User: The target is a PIN domain-containing protein from Xanthomonadales.

Target sequence: MSAQPPRIVLDSNVCLDLFAFQAPDLAPLLAALHSGAIEAVTDVECRAEWQRVLTYPQLKLDPAARERSLLDYDRWLRVLAHDADAQTVALPRCADPDDQKFLELALAANARWLLTRDHALLVLGRRTARAGLFEILTARAWVALRNLRGDTATPA

Starting minibinder: QSAREELRELREDYRGYYEEMIRRLRAALASGGGNTALIRAVLAEYEELEREFEREFDRRERALSQ

Structure prediction before any mutation:
């Protein structure tokens, strides 16, 4: 495929905000997914976490909201197969080992961004950017800064 | 090397990240374009995260001084 949109990785909490809670501040992110301006990607490990997160009782999701969230995720995030054992030493180590898989996915997918609310991931963004890999930021920051690009919004 | 040196390096990475993001958000706000209310809210969020991490590192550095 000759013209590919830039790829983006969303951690489970961003997916909750986007699909389960439908946060209004993230409407431009959802619109970018729907239009194909960006391609959201996942893999087996990250999808397994998503399925598990949707069962957490503290989220208080009714069964219909849980089902819609499962369907939305699978509709809009493309599952990639990649060699998880093809370790790269270029990635920084996340203090939360459960989050390392998102860094590995972002590298394997050649993603431009990894979106998260987790401080342990966010602070690694200086290292990943200096290494020329990807940016790490919150979903709200991603939306707030999009108007400066001109591809999917007016230049700021 | 020492736990203190590793903590200092980690603190510098955290600080560099938040300072760059805050700089970008302030520039976006100054440009007058885009969703100004959202930009202000996100800037405030990043500034609070920066204050929280600085307090955490102050605490960890004091613990190493004990």

All structures and outcomes here are computed predictions, with no binding measurements behind them.

The first design makes the binder changes Y17F and V42I. Y17 rests against target L122, V123 and G125 and hydrogen-bonds to the I136 backbone, while V42 touches target R140, A141 and A144. Is the prediction better, worse or a tie?

Reply: Far worse than the start, with no reliable placement on the target. Phenylalanine lacks the hydroxyl for that hydrogen bond, and isoleucine may crowd the space valine fills. Either could be responsible.

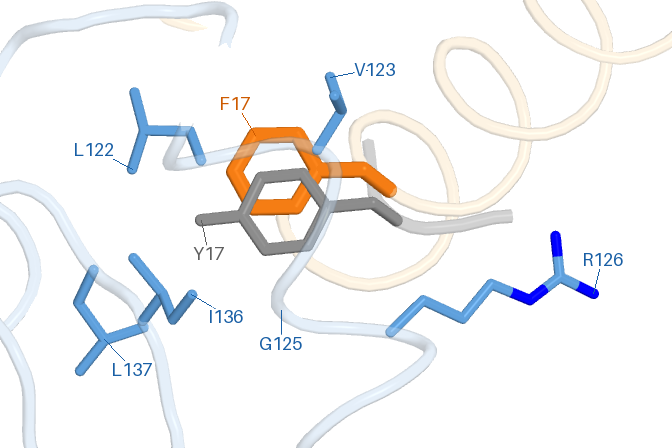
Y17F beside target L122, V123 and I136, with the old side chain gray, the new one orange and target residues blue. Here and below, any dashes link polar atoms that lie close in one sampled model; some don't hold up in repeat predictions, and the text doesn't count them.

User: Next come R24M and L38E. R24, in the first helix, pairs with target E135 and touches L145, but lies near the positive R146. L38, in the second helix, contacts target D25, V143 and A144. Is this design predicted to outperform the start?

Reply: Yes, and it becomes the running best, carrying both changes forward. M24 only grazes target L145 and R149, while E38 keeps the A144 contact and forms a salt bridge with target R146. Replacing repulsion near R146 with attraction probably helps, though neither change is tested alone.

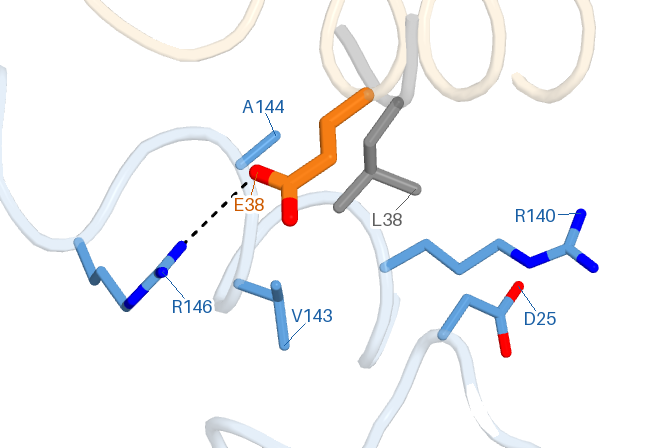
L38E with target D25, A144 and R146.

User: Consider Y14M, Y17M and Y18F. All three tyrosines touch target V123. Y14 also reaches target L124, Y17 bonds to the I136 backbone, and Y18 hydrogen-bonds to target H119. Claim: predicted binding beats the running best. Agree or disagree?

Reply: Disagree; it is predicted to bind worse. M14 keeps only target V123, M17 skims L122 and R126, and F18 makes no lasting contact. Losing both hydrogen bonds and much of the aromatic packing is the likely cost.

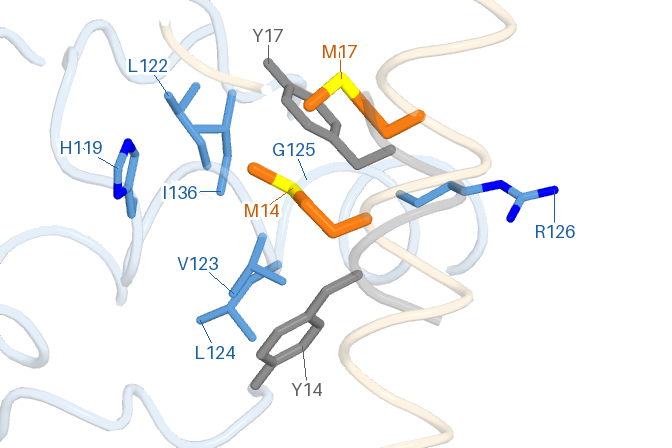
Y17M and Y14M around target L122, V123 and L124.

User: How would you tag D13S, Y18L and L49P: better, worse or tie? D13 forms salt bridges with target R126 and R127, Y18 meets target H119 and V123, and L49 lies against target H119 and L122.

Reply: Worse by a large predicted margin, and no convincing complex emerges. Serine removes a charge, leucine cannot make the tyrosine's hydrogen bond, and proline probably disrupts the second helix.

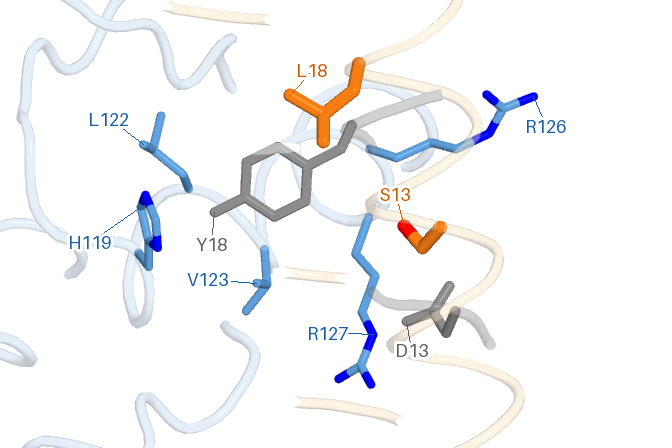
D13S and Y18L near target H119, V123, R126 and R127.

User: Take E20M, E38L and E45D. E20 pairs with target R126 and R130, and E38 with target R146. E45 hydrogen-bonds to target T138 and touches R140. Is it fair to expect this to outperform the running best?

Reply: No, it is predicted to fall far short. M20 still touches target R126, L38 sits on V143 and A144, and D45 gains a salt bridge to R140 but loses T138. Removing two acids that face arginines plausibly outweighs the one new pairing.

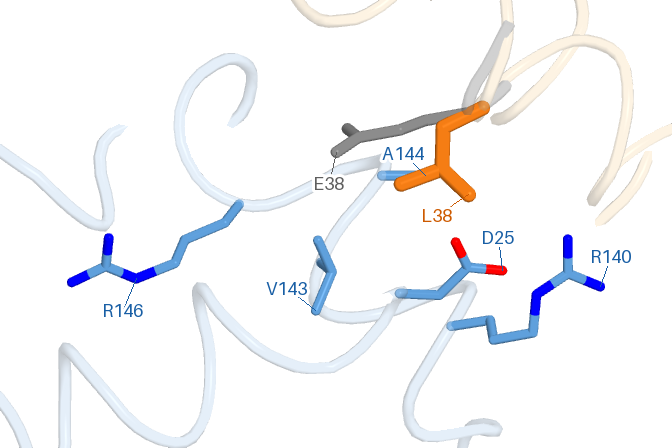
E38L beside target V143, A144 and R146.

User: Now G33A and F53M. G33, in the binder's loop, brushes target L148, and F53 leans on target V123. Suppose I claim this binds better than the running best. Do the predictions agree?

Reply: They disagree, rating it far worse. A33 still brushes target L148, while M53 shifts to H119, and binder Y18 also loses its contact with target V123. Thinner cover over that valine may matter, or the loop may need glycine's flexibility. The contacts alone hardly explain so large a drop.

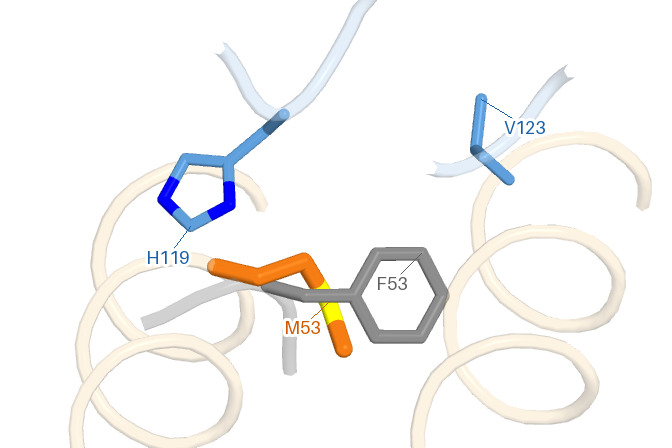
F53M with target H119 and V123.

User: Better, worse or tie for G33S, V42Q and E45T? G33 lies at the edge of target L148, V42 sits on target R140 and A141, and E45 bonds to target T138.

Reply: Much worse in the prediction, which leaves the binder's position uncertain. Glutamine puts a longer, polar group into a compact contact, and threonine may be too short to replace glutamate. The loop change could contribute too.

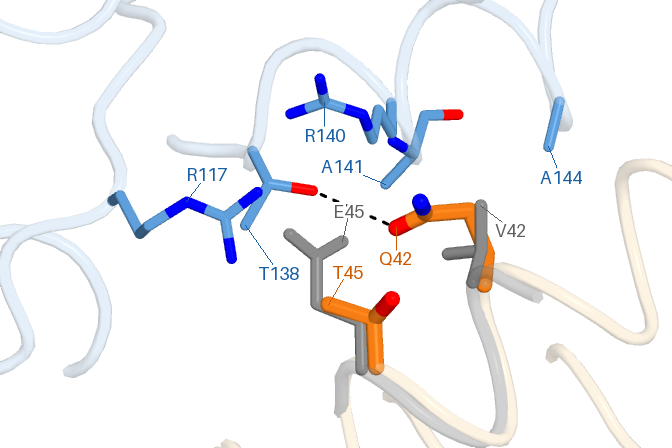
V42Q and E45T facing target T138, R140 and A141.

User: Does a design with G16S and Y17F outperform the running best? G16 just reaches target R126, and Y17 holds target L122, V123, G125 and the I136 backbone.

Reply: No, its predicted binding is weaker. S16 adds a hydrogen bond to target R126, and F17 contacts L122, V123 and R126, but the bond to I136 is gone. This suggests that the ring supplies packing while the hydroxyl helps fix its position, though the serine's effect cannot be separated out.

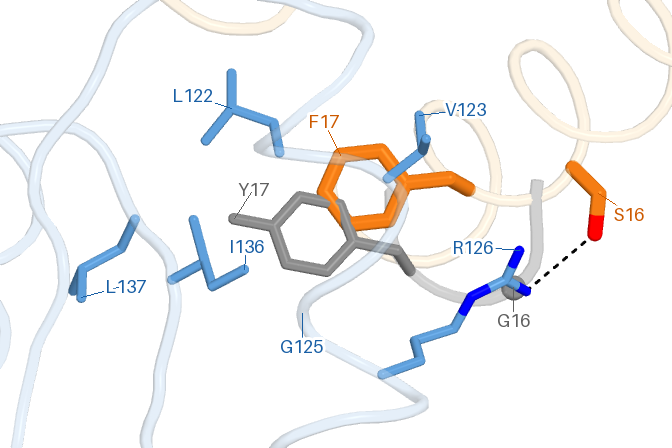
Y17F and G16S near target V123, R126 and I136.

User: Claim: Y14F with V42E improves on the running best. Y14 covers target V123 and L124, and V42 meets target R140 and A141. Agree or disagree?

Reply: Disagree; modelled binding is far worse, without a dependable bound arrangement. Although target R140 is nearby, glutamate at 42 may bury a charge where a small nonpolar group fits. The missing hydroxyl at 14 may also count.

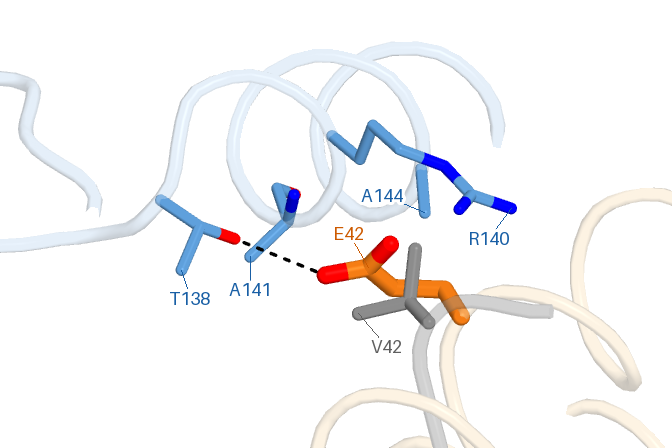
V42E against target R140, A141 and A144.

User: Which tag fits D13Y with M24V: better, worse or tie? D13 pairs with target R126 and R127, and M24 lightly contacts target L145 and R149.

Reply: Far worse, as computed, and the binder finds no clear seat. Tyrosine replaces a small acid with a bulky neutral ring beside two arginines, and valine suits helices less than methionine does. Both are plausible costs.

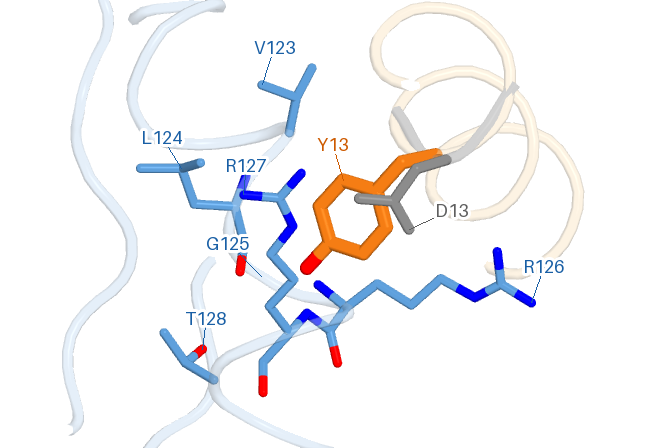
D13Y, laid onto the running best's pose, near target R126 and R127.

User: Next are E12D, D13Q and E20F. E12 grazes target R126, while D13 and E20 between them form salt bridges with target R126, R127 and R130. Would this outperform the running best?

Reply: No, it is expected to underperform heavily. D12 and Q13 make no stable contact, and F20 lies against target R126 without a charge to offer. Binder Y17 also loses its bond to target I136, so the acids may help hold the first helix in place.

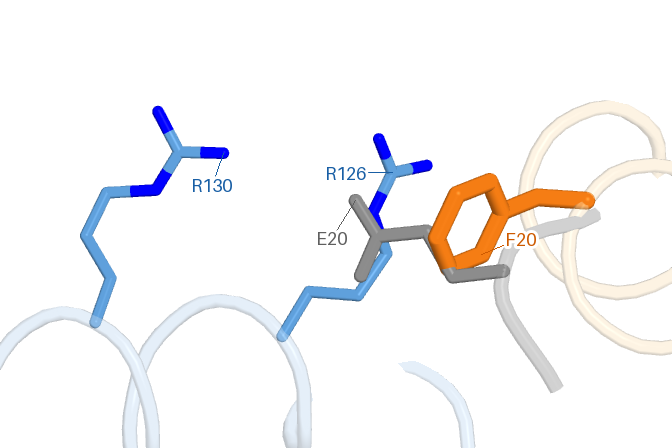
E20F with target R126 and R130.

User: Claim: D13Y, Y18T and E45Q together beat the running best. D13 pairs with target R126 and R127, Y18 bonds to target H119, and E45 to target T138. Do you agree?

Reply: I disagree; predicted binding is much poorer, and the complex is too uncertain to read contacts from. Removing two negative charges near arginines and shortening an aromatic side chain probably weakens several attachments at once.

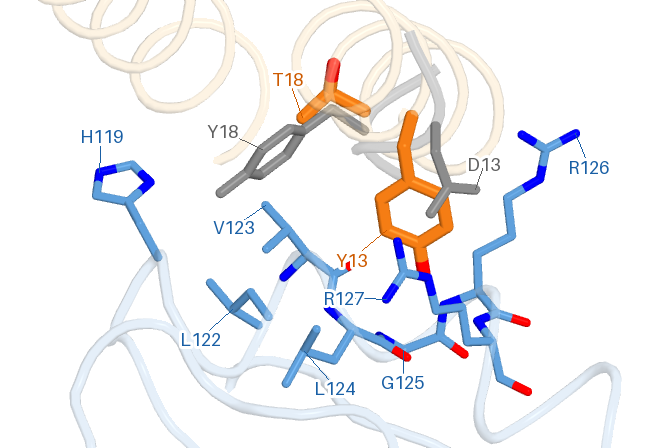
D13Y and Y18T, superimposed on the running best's pose, beside target H119, R126 and R127.

User: Tag Y17F, E45Q and Y46K as better, worse or tie. Y17 and Y46 hydrogen-bond to the target backbone at I136 and T138 respectively, and E45 also bonds to T138.

Reply: Worse, by a wide computed margin, with no trustworthy placement. Both tyrosine hydroxyls that grip the target backbone disappear, and lysine may be unwelcome on this arginine-rich surface.

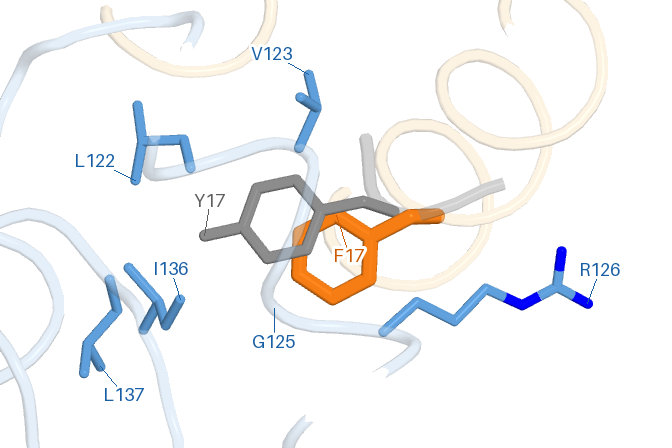
Y17F, overlaid on the running best's pose, with target L122, V123 and I136.

User: Is it correct that L10M, D13E and Y17F outperform the running best? L10 skims target R127, D13 pairs with target R126 and R127, and Y17 spans target L122, V123, G125 and I136.

Reply: No, the prediction is far worse. M10 has no steady partner, E13 only grazes target V123, R126 and R127, and F17 keeps L122 and V123 but loses I136. Every design replacing Y17 has fallen behind, which points to its hydroxyl, although other changes always accompany it.

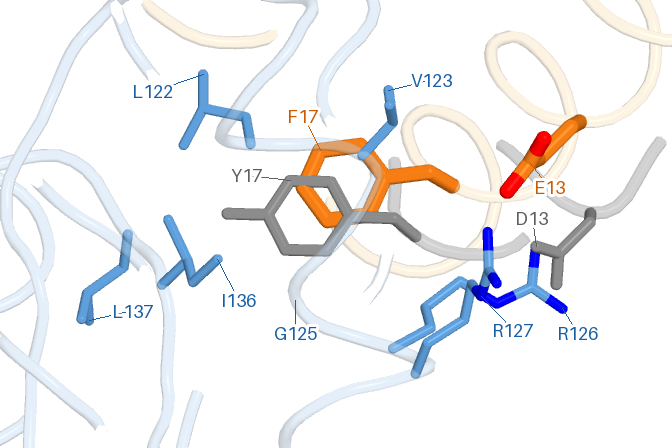
Y17F and D13E among target V123, R126, R127 and I136.

User: Claim: Y14L, M24Q and Y46P make a better binder than the running best. Y14 contacts target V123 and L124, M24 brushes target L145 and R149, and Y46 rests on target T138 and A141. Agree or disagree?

Reply: Disagree; it is predicted to bind far worse, and no well-defined complex forms. Proline removes the tyrosine's hydrogen bond and probably distorts the second helix, though the other two changes may share the blame.

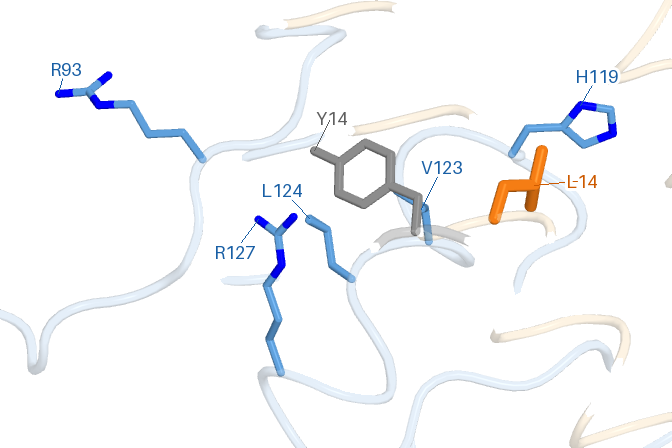
Y14L near target H119, V123 and L124.

User: What about D13E, E20D and I39L: better, worse or tie? D13 pairs with target R126 and R127, E20 with target R126 and R130, and I39 only just reaches target A144 and L148.

Reply: Better in the prediction, so this becomes the running best. E13 forms a salt bridge with target R127, D20 forms one with R126, and L39 settles against A144 and L148. There are fewer salt bridges at 13 and 20, but both charges survive. Closer packing at 39 may explain the gain, though no single change can be credited.

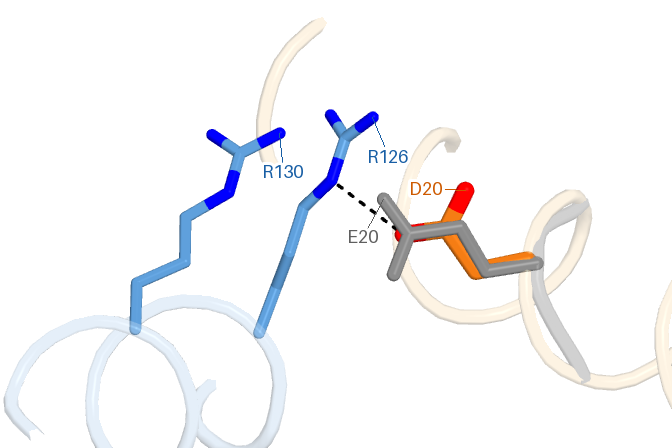
E20D with target R126 and R130.

User: Which design is best overall, and what does this target want?

Reply: The best carries D13E, E20D, R24M, L38E and I39L, and is predicted to bind far better than the start, with a confidently modelled interface.

Its sequence: QSAREELRELREEYRGYYEDMIRMLRAALASGGGNTAELRAVLAEYEELEREFEREFDRRERALSQ

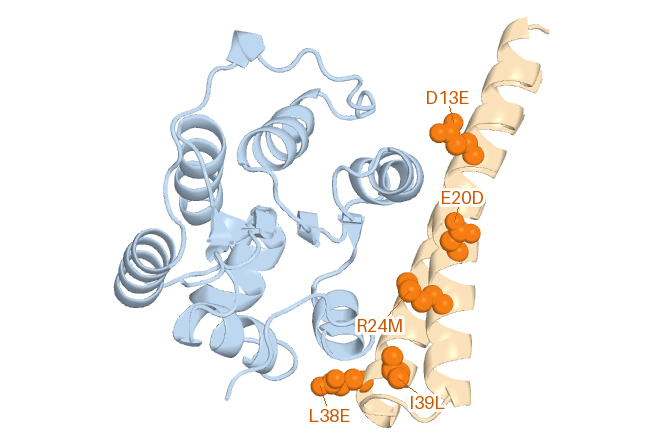
The whole final complex, with the target pale blue, the binder pale orange and side chains that differ from the start as orange spheres.

The predictions favor an aromatic core with hydrogen bonds to position it. Binder Y14, Y17, Y18 and F53 surround target V123, with binder L49 on neighboring L122 and H119. Y17 and Y46 bond to the target backbone at I136 and T138, while Y18 and E52 bond to target H119, and E45 to target T138.

Around that core, they favor acids at binder positions 13, 20 and 38, facing target R127, R126 and R146. Nonpolar side chains at binder 24, 25 and 39 cover target A144, L145 and L148, and a compact valine at 42 fits against target R140 and A141.

They disfavor removing those acids, replacing the tyrosines or F53, placing a positive charge near target R146, putting larger or polar residues at 42, and introducing proline into the second helix. Keeping the loop's G33 also looks prudent. Because the changes always come in groups, each preference for a single position remains an inference.